# Designing a minibinder for a GNAT family acetyltransferase

The target is a GNAT family acetyltransferase from unclassified Candidatus Dependentiae.

Target sequence: MNPLLMEITIDFLKNYPQHISSLTKIAREELGPTWSPDEKQLRQYLNIDLLPLTLVALDNSAPVGMCSLTQTKGLRPDLTPWLGPLVVDKRYQRCGIGSQLIEVIKQKARILGFEKLYLCTHDPELATRYYQRRGWSIIGVDEWKGYSVTVMEINLGEKKG

Starting binder sequence: MKQIIIINVRLRRKNKDGKTVEETVTKLYIFEGEITNDELIELLASVIDKGEDILSVDPEIYN

Backbone model:
Amino acid sequence: MNPLLMEITIDFLKNYPQHISSLTKIAREELGPTWSPDEKQLRQYLNIDLLPLTLVALDNSAPVGMCSLTQTKGLRPDLTPWLGPLVVDKRYQRCGIGSQLIEVIKQKARILGFEKLYLCTHDPELATRYYQRRGWSIIGVDEWKGYSVTVMEINLGEKKG
Amino acid sequence: MKQIIIINVRLRRKNKDGKTVEETVTKLYIFEGEITNDELIELLASVIDKGEDILSVDPEIYN
């Protein structure tokens, strides 16, 4: 019998609104106050088939990560939809949780009829390389909240039955 | 070496308005090494037996 190291559930924040406070604290610790959502924002992200929405990652009942899908970002108003924020509790990083949150967000965006997905990052090297290795392409640099950000896109492909 | 098993679960559940909706939940299982086919079958069965109204399960395996 092979030992199970971890069991993670990825589901919609709408089904776990009681975790908003904990997720906000995780996001603040990992991203800092400038880049993290507050509770008021996350309470607006309680959708499943509409934007904005948030996916949560749970270790049994404990929230350990999240990723949001939004219609707008406050930059490049012609681009939609946007992935972000993406955050995983430090203790759970490098276990595949972040990558799987991204994959589920991509699948959801595809199901909702989008052909492309966008993100921006303020880390021009580490975060940019992370996304490039996963098929994302740089499409430009922009300004968000007074910071230079790299704007990236990925093609979602066509829906499959 | 770790093995990651992704199980996409389509299920029916009630939303807060009391309506039955179809939703997909993704489960991520991380094992210390490769699991056997018998272990995978047991894992799938445990997902099905959780008392939710399961429509389908779709496993994906990553090494």
């Amino acid at each position: 019998m092979n030992p199970l190291l971890m069991e993670i559930t990825i589901d919609f924040l709408k089904n776990y609104p009681q975790h908003i406070s904990s997720l906000t604290k995780i996001a603040r610790e990992e991203l800092g106050p400038t880049w993290s959502p507050d509770e008021k924002q996350l309470r607006q992200y309680l959708n499943i088939d509409l934007l904005p929405l948030t996916l949560v990652a749970l270790d049994n009942s404990a929230p350990v990560g999240m990723c949001s899908l939004t219609q707008t970002k406050g930059l490049r108003p012609d681009l939609t939809p946007w992935l972000g924020p993406l955050v995983v509790d430090k203790r759970y990083q490098r276990c595949g949780i972040g990558s799987q949150l991204i994959e589920v967000i991509k699948q959801k965006a595809r199901i909702l009829g989008f052909e492309k997905l966008y993100l921006c990052t303020h880390d021009p090297e580490l975060a940019t390389r992370y996304y490039q290795r996963r098929g994302w392409s740089i499409i430009g640099v922009d300004e968000w909240k007074g910071y230079s950000v790299t704007v990236m896109e990925i093609n979602l492909g066509e829906k499959k039955g | 070496m770790k093995q990651i098993i992704i199980i996409n679960v389509r299920l029916r559940r009630k939303n807060k308005d009391g309506k039955t909706v179809e939703e997909t939940v993704t489960k991520l299982y991380i094992f210390e090494g490769e699991i056997t086919n018998d272990e995978l079958i047991e894992l799938l069965a445990s997902v099905i037996d959780k008392g939710e109204d399961i429509l389908s399960v779709d496993p994906e395996i990553y090494n």

All structures and binding outcomes here come from computation rather than measurement.

## Tyr29Ala

Tyr29Ala produces weaker predicted binding than the baseline, the best design so far, which here is the starting binder. Tyr29, on the binder's second strand, rests against target Leu4 and Glu7 and hydrogen-bonds to that glutamate. Alanine has neither ring nor hydroxyl, a plausible reason for the loss, although the candidate cannot be placed reliably on the target.

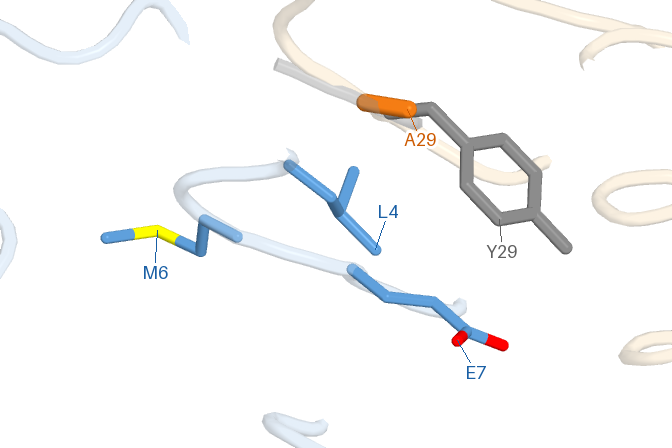
Tyr29Ala, overlaid on the earlier design's pose, with the old side chain gray, the new one orange and target Leu4, Met6 and Glu7 blue. These views use one predicted model apiece and draw its polar contacts as dashes; the text goes by what most predictions agree on, which may be fewer bonds.

## Lys2Arg

In silico, Lys2Arg should leave affinity about the same. On the binder's first strand, lysine and arginine both lie against target Leu5, presumably through their hydrocarbon stems. The baseline keeps lysine.

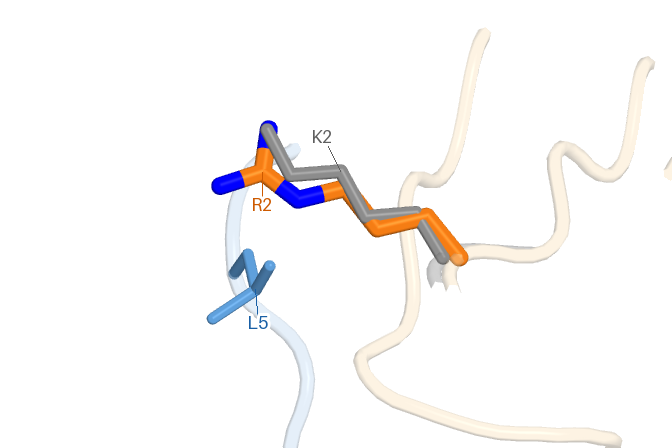
Lys2Arg beside target Leu5.

## Leu28Asn + Phe31Tyr

With Leu28Asn + Phe31Tyr, the candidate is likely a far poorer binder than the baseline. Both positions are on the second strand. Binder Leu28 forms backbone hydrogen bonds with target Ile8 and touches Ile8 and Ile97, while binder Phe31 meets target Asn2 and Leu4. A polar amide may suit those isoleucines badly, but the candidate has no dependable pose and neither substitution is isolated.

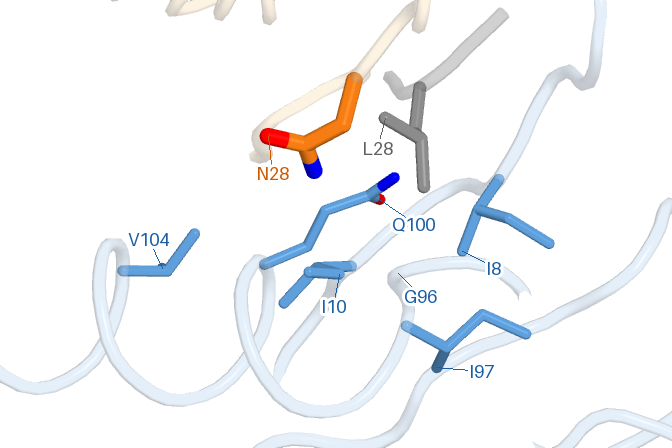
Leu28Asn among target Ile8, Ile10, Ile97, Gln100 and Val104.

## Ile6Pro

The computed affinity of Ile6Pro improves over the baseline, and proline is carried forward. Both residues touch target Gln100 from the binder's first strand. Elsewhere, binder Lys2 and Ile4 reach target Cys95 and Gly96, and binder Lys27 trades a hydrogen bond with target Thr9 for a salt bridge with Glu7. Binder Thr26 and Leu28 lose contact with target Gln100 and Ile97, respectively. Proline restricts the backbone and may thereby reseat the strand.

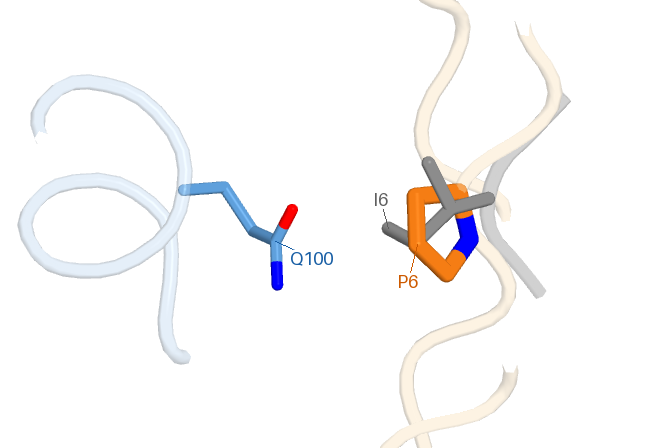
Ile6Pro beside target Gln100.

## Ile35Asn

In the Ile35Asn candidate, the modelled association with the target is weaker. Ile35, in a binder loop, leans on target Asn2, whereas asparagine hydrogen-bonds to that residue's side chain and backbone. Binder Gly33 and Glu39 lose their own bonds to Asn2, while binder Phe31 and Glu39 gain contacts with target Met1. The new bonds may merely replace old ones, at the cost of a hydrophobic side chain. Isoleucine stays.

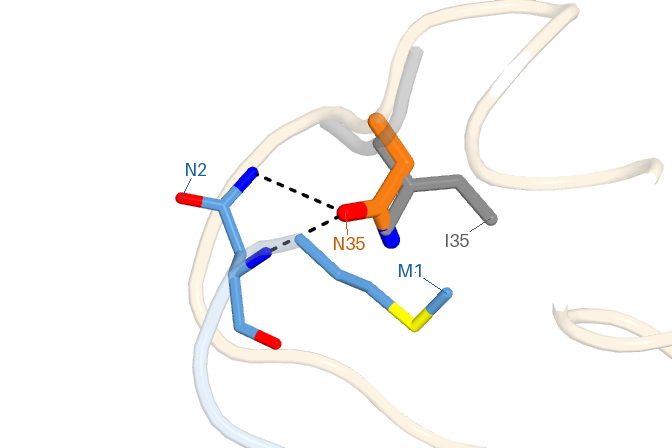
Ile35Asn near target Met1 and Asn2.

## Glu23Gln

The Glu23Gln candidate probably binds better, according to the prediction, and becomes the baseline. On the binder's second strand, Glu23 hydrogen-bonds to target Asn15 but sits close to the like charge of target Asp11. Glutamine keeps the bond and drops the charge, so relief of repulsion is a reasonable explanation. Binder Arg13 and Glu32 also gain contacts with target Asn15 and Pro3, respectively.

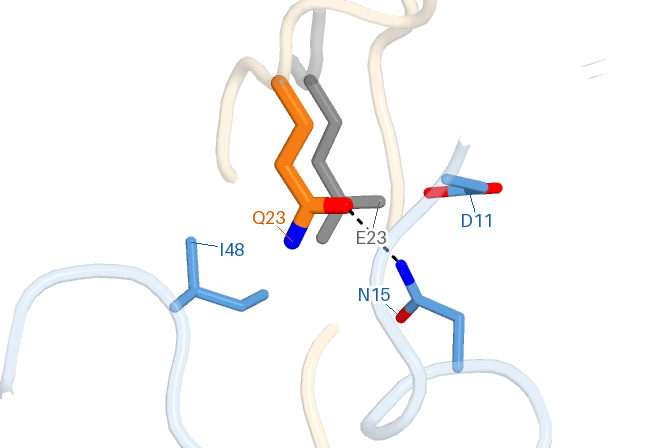
Glu23Gln with target Asp11, Asn15 and Ile48.

## Ile30Val + Phe31Tyr

Ile30Val + Phe31Tyr gives weaker predicted binding and is set aside. On the binder's second strand, valine preserves the backbone bonds to target Leu5 and Met6 and the side-chain contact with Met6. Tyrosine extends its reach from target Leu4 to Asn2 and Pro3. Meanwhile, binder Lys2 leaves target Cys95, and binder Ile4 and Glu60 leave target Gln100. This pair alone cannot show which substitution is responsible.

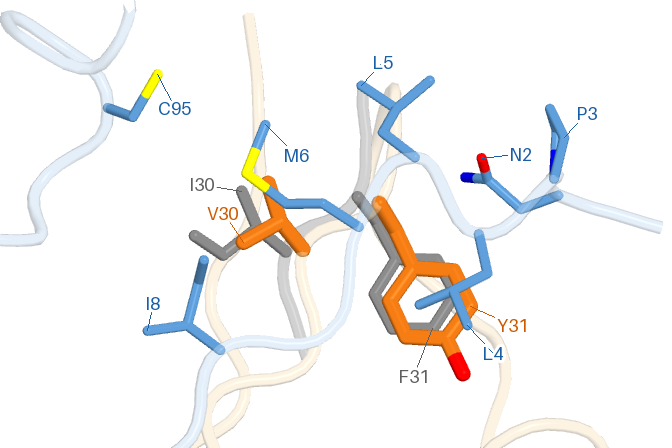
Ile30Val + Phe31Tyr along target Asn2 through Met6, with Ile8 and Cys95.

## Arg13Gly + Ile30Val + Gly33Ala + Lys50Glu

In silico, Arg13Gly + Ile30Val + Gly33Ala + Lys50Glu should lower affinity sharply. Arg13, on the binder's first strand, loses its salt bridge to target Asp11, and Lys50, in the binder's helix, loses its bridge to target Glu7. Neither replacement makes steady contact. Binder Val30 keeps the strand pairing, and Ala33 adds a backbone bond to target Asn2. Lost charge pairing plausibly contributes, though the effects cannot be separated. The baseline stands.

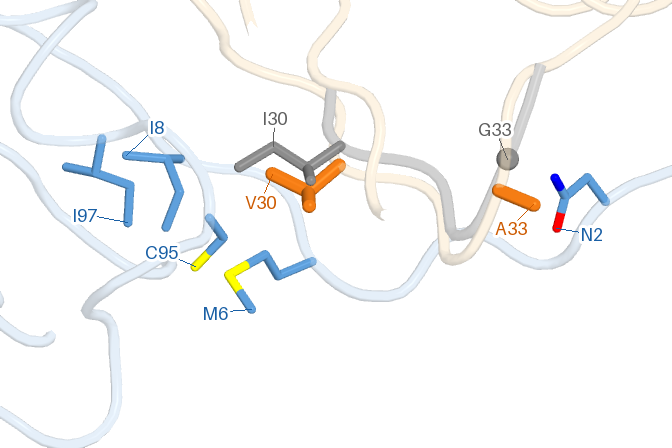
Ile30Val + Gly33Ala with target Asn2, Met6, Ile8, Cys95 and Ile97.

## Ile30Val

Ile30Val alone is predicted to make a poorer binder than the baseline. Valine retains the backbone bonds to target Leu5 and Met6 and still touches Met6, but binder Glu60 and Tyr62 lose hold of target Gln100 and Gly96, respectively. The shorter side chain may fill this hydrophobic site less well, though its own contacts do not show why. Isoleucine remains.

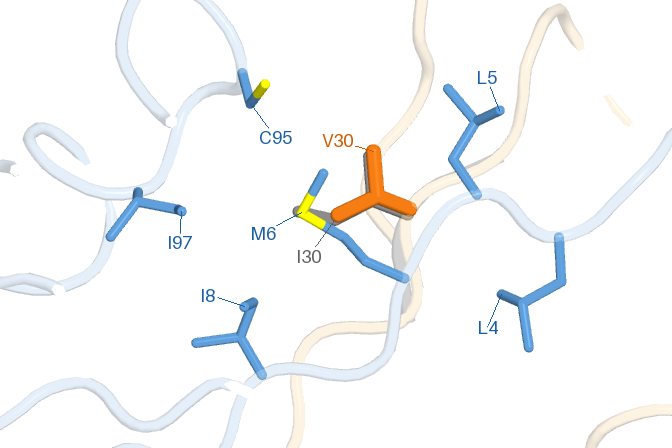
Ile30Val near target Leu5, Met6, Ile8, Cys95 and Ile97.

## Asn8Pro + Tyr29Phe + Gly33Glu + Ile54Val

The computed affinity of Asn8Pro + Tyr29Phe + Gly33Glu + Ile54Val declines, so none is kept. Binder Phe29 still meets target Leu4 and Glu7 but cannot hydrogen-bond to the glutamate. The other positions hardly engage the target: binder residue 8 loses a faint contact with Gln107, residue 33 only grazes Asn2, and residue 54 makes no steady contact. Binder Glu32 also loses its hold on target Pro3. The missing hydroxyl is one suspect among several.

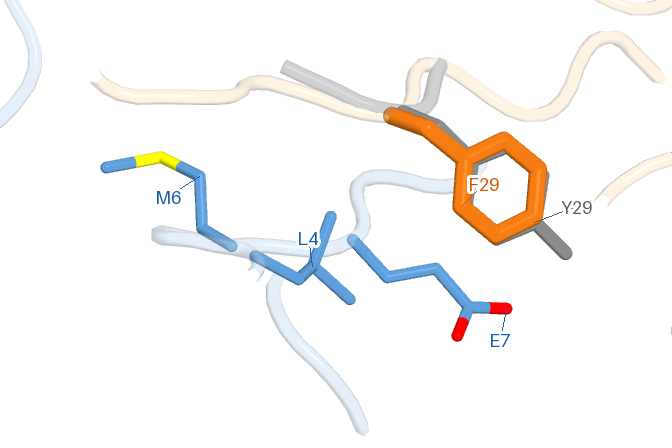
Tyr29Phe beside target Leu4, Met6 and Glu7.

## Val25Ile + Gly33Arg

With Val25Ile + Gly33Arg, modelled binding is about as strong as in the baseline, which stays. On the binder's second strand, isoleucine turns a glancing contact with target Asp11 into a firmer one, and the loop arginine settles against target Pro3. Binder Lys2, Ile4 and Arg13 lose contacts with target Cys95, Gln100 and Asn15, respectively, so gains and losses may cancel.

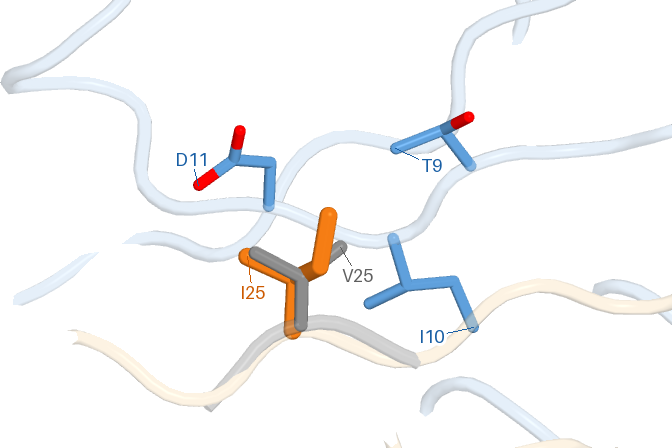
Val25Ile beside target Thr9, Ile10 and Asp11.

## Lys16Ile + Phe31Tyr + Glu32Asp + Gly33Arg

The Lys16Ile + Phe31Tyr + Glu32Asp + Gly33Arg candidate is expected to bind better, and all four substitutions enter the baseline. Binder Ile16 reaches target Pro17 from a loop where lysine made no steady contact. Binder Tyr31 adds target Pro3 to its Leu4 contact, and binder Arg33 also meets Pro3. Binder Asp32 preserves the backbone bond to Pro3 and the contacts with Pro3 and Leu5. Fuller coverage of that proline may help, but no single substitution can take the credit.

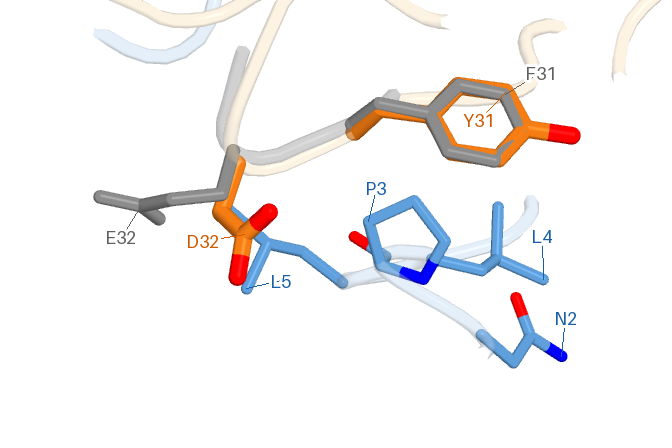
Phe31Tyr + Glu32Asp along target Asn2, Pro3, Leu4 and Leu5.

## Tyr29Phe

Tyr29Phe by itself produces weaker predicted binding. The ring still lies against target Leu4 and Glu7, but the hydrogen bond to Glu7 disappears. Binder Lys27 gains bonds to target Glu7 and Thr9, while binder Glu60 and Tyr62 lose their target contacts. Since only the hydroxyl is removed, its bond appears to matter, consistent with the alanine result. Tyrosine stays.

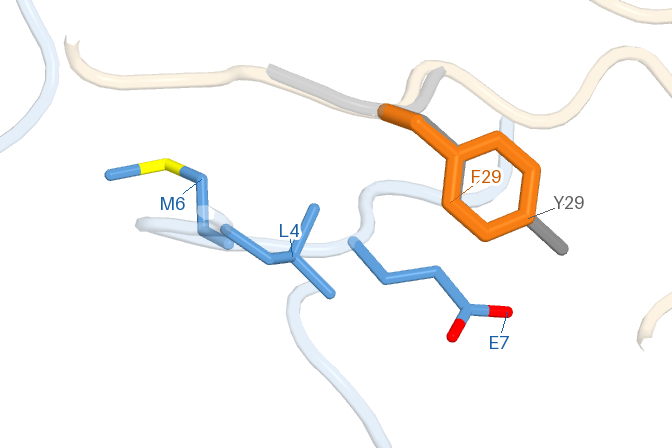
Tyr29Phe with target Leu4, Met6 and Glu7.

## Ile30Val

In silico, Ile30Val should lower the affinity of this baseline too. Binder Ile30 now touches target Ile97 as well as Met6. Valine keeps the backbone bonds and the Met6 contact but falls short of Ile97, supporting the idea that the site needs isoleucine's extra carbon. The baseline is unchanged.

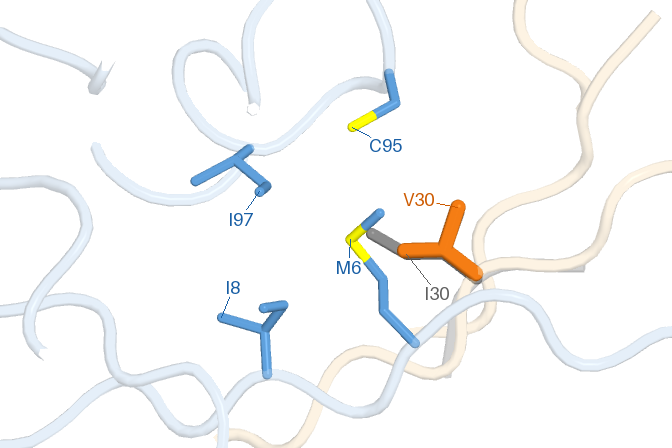
Ile30Val among target Met6, Ile8, Cys95 and Ile97.

## Lys2Arg

Lys2Arg is now likely to give a poorer binder than the baseline, and is not kept. Arginine maintains the contact with target Leu5 and adds a hydrogen bond to the backbone of target Arg94, so the contacts do not explain the decline. A substitution predicted to be neutral in one background need not be neutral in another.

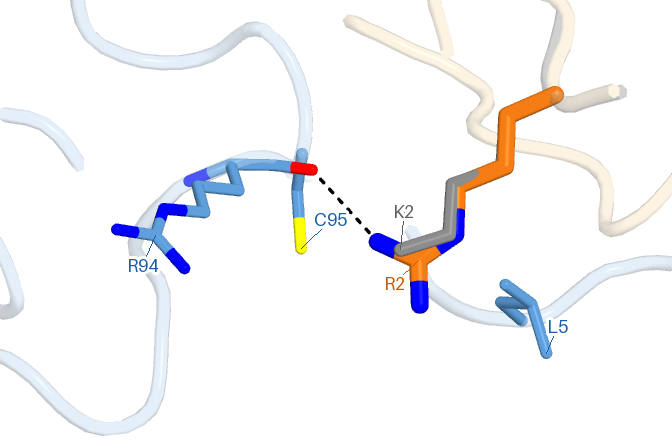
Lys2Arg near target Leu5, Arg94 and Cys95.

## Ile30Tyr + Arg33His + Lys50Arg + Tyr62Phe

The computed affinity of Ile30Tyr + Arg33His + Lys50Arg + Tyr62Phe falls far below the baseline, which stands. Binder Tyr30 keeps the strand pairing, exchanges target Ile97 for Ile8 and Cys95, and hydrogen-bonds to the Cys95 backbone. Binder His33 leaves target Pro3 to bond with Asn2, Arg50 forms a salt bridge with target Glu7, and Phe62 shifts from target Gly96 to Glu103.

Elsewhere, binder Asp32 loses its backbone bond to target Pro3, and binder Lys2 and Ile4 lose their contacts with Leu5 and Gln100. The bulky tyrosine may disturb the fit, but it is not isolated.

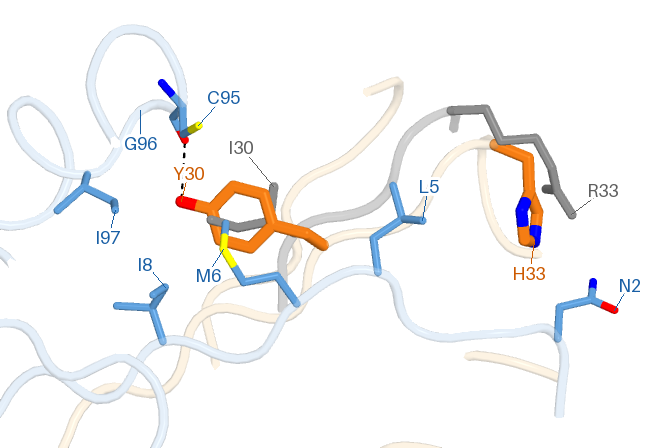
Ile30Tyr + Arg33His with target Asn2, Met6, Ile8, Cys95 and Ile97.

## Lys2Glu + Tyr29Met

In the Lys2Glu + Tyr29Met candidate, the modelled association is much weaker, and both substitutions are dropped. Binder Glu2 scarcely reaches target Leu5. Binder Met29 touches target Leu4 and Glu7 without the hydrogen bond, and binder Glu60 and Tyr62 again lose their contacts. This fits the earlier losses at position 29, although the charge reversal at position 2 may contribute.

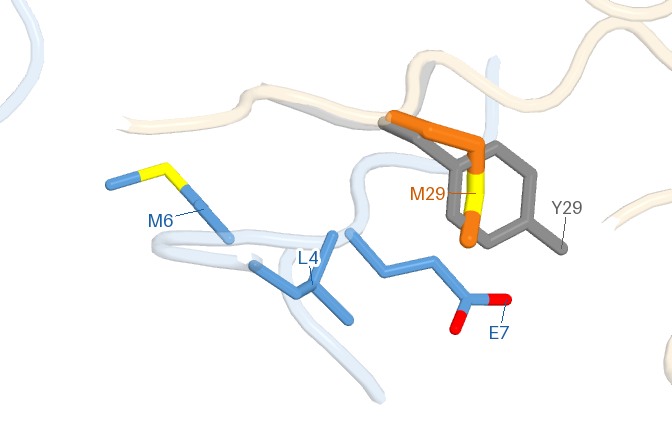
Tyr29Met beside target Leu4, Met6 and Glu7.

## Lys2Phe + Leu28Val

The Lys2Phe + Leu28Val candidate is predicted to bind better and becomes the baseline. Binder Phe2 covers target Cys95 as well as Leu5, a nonpolar patch that plausibly suits a ring. Binder Val28, a good strand former, keeps leucine's backbone bonds to target Ile8 and its contacts with Ile8, Ile10 and Gln100. Binder Lys27 and Ile30 gain contacts with target Thr9 and Cys95, and binder Lys50 regains its salt bridge to Glu7. Either substitution, or both, could account for the gain.

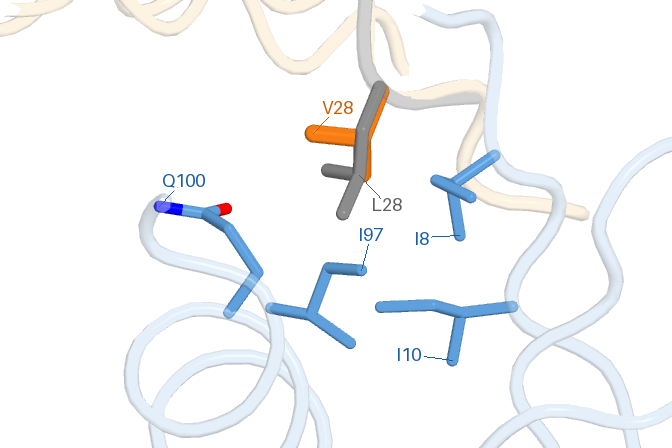
Leu28Val among target Ile8, Ile10, Ile97 and Gln100.

## The overall best design

The best design carries Lys2Phe + Ile6Pro + Lys16Ile + Glu23Gln + Leu28Val + Phe31Tyr + Glu32Asp + Gly33Arg. It is predicted to bind far better than the starting binder, and its interface is modelled with confidence.

Final binder sequence: MFQIIPINVRLRRKNIDGKTVEQTVTKVYIYDREITNDELIELLASVIDKGEDILSVDPEIYN

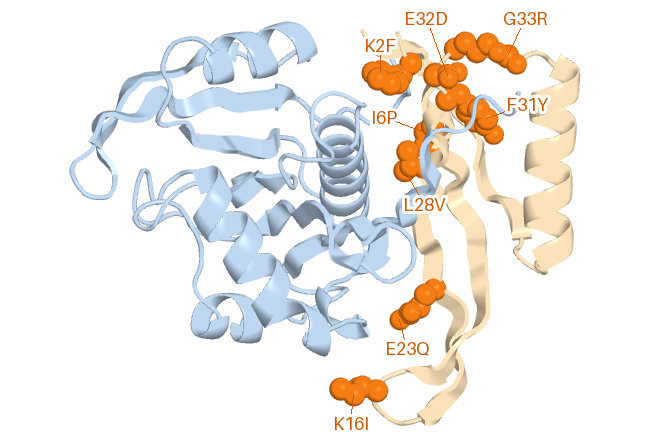
The final complex, with the target pale blue, the binder pale orange and side chains that differ from the start shown as orange spheres.

## What this target wants from a binder

The predictions favor a binder strand paired with the target's N-terminal segment, with binder positions 26, 28, 30 and 32 making backbone bonds from target Ile10 to Pro3. Along it, they favor an aliphatic residue at 28, facing target Ile8 and Ile10, and isoleucine at 30, against Met6. Tyrosine is preferred at 29, where it can both cover target Leu4 and hydrogen-bond to Glu7.

Around this core, they favor neutral glutamine at binder position 23, near target Asp11, and proline at 6, beside target Gln100. Positive residues at 13 and 50 complement target Asp11 and Glu7. Phenylalanine at 2, over target Leu5 and Cys95, and Tyr31, Asp32 and Arg33 around target Pro3 are favored only as parts of combinations.

The predictions argue against removing the hydroxyl at binder position 29, shortening Ile30, or introducing Asn35 or Arg2. Asparagine at 28, tyrosine at 30, glutamate at 2 and removal of the positive charges at 13 and 50 also look unfavorable, though each is seen only alongside other substitutions.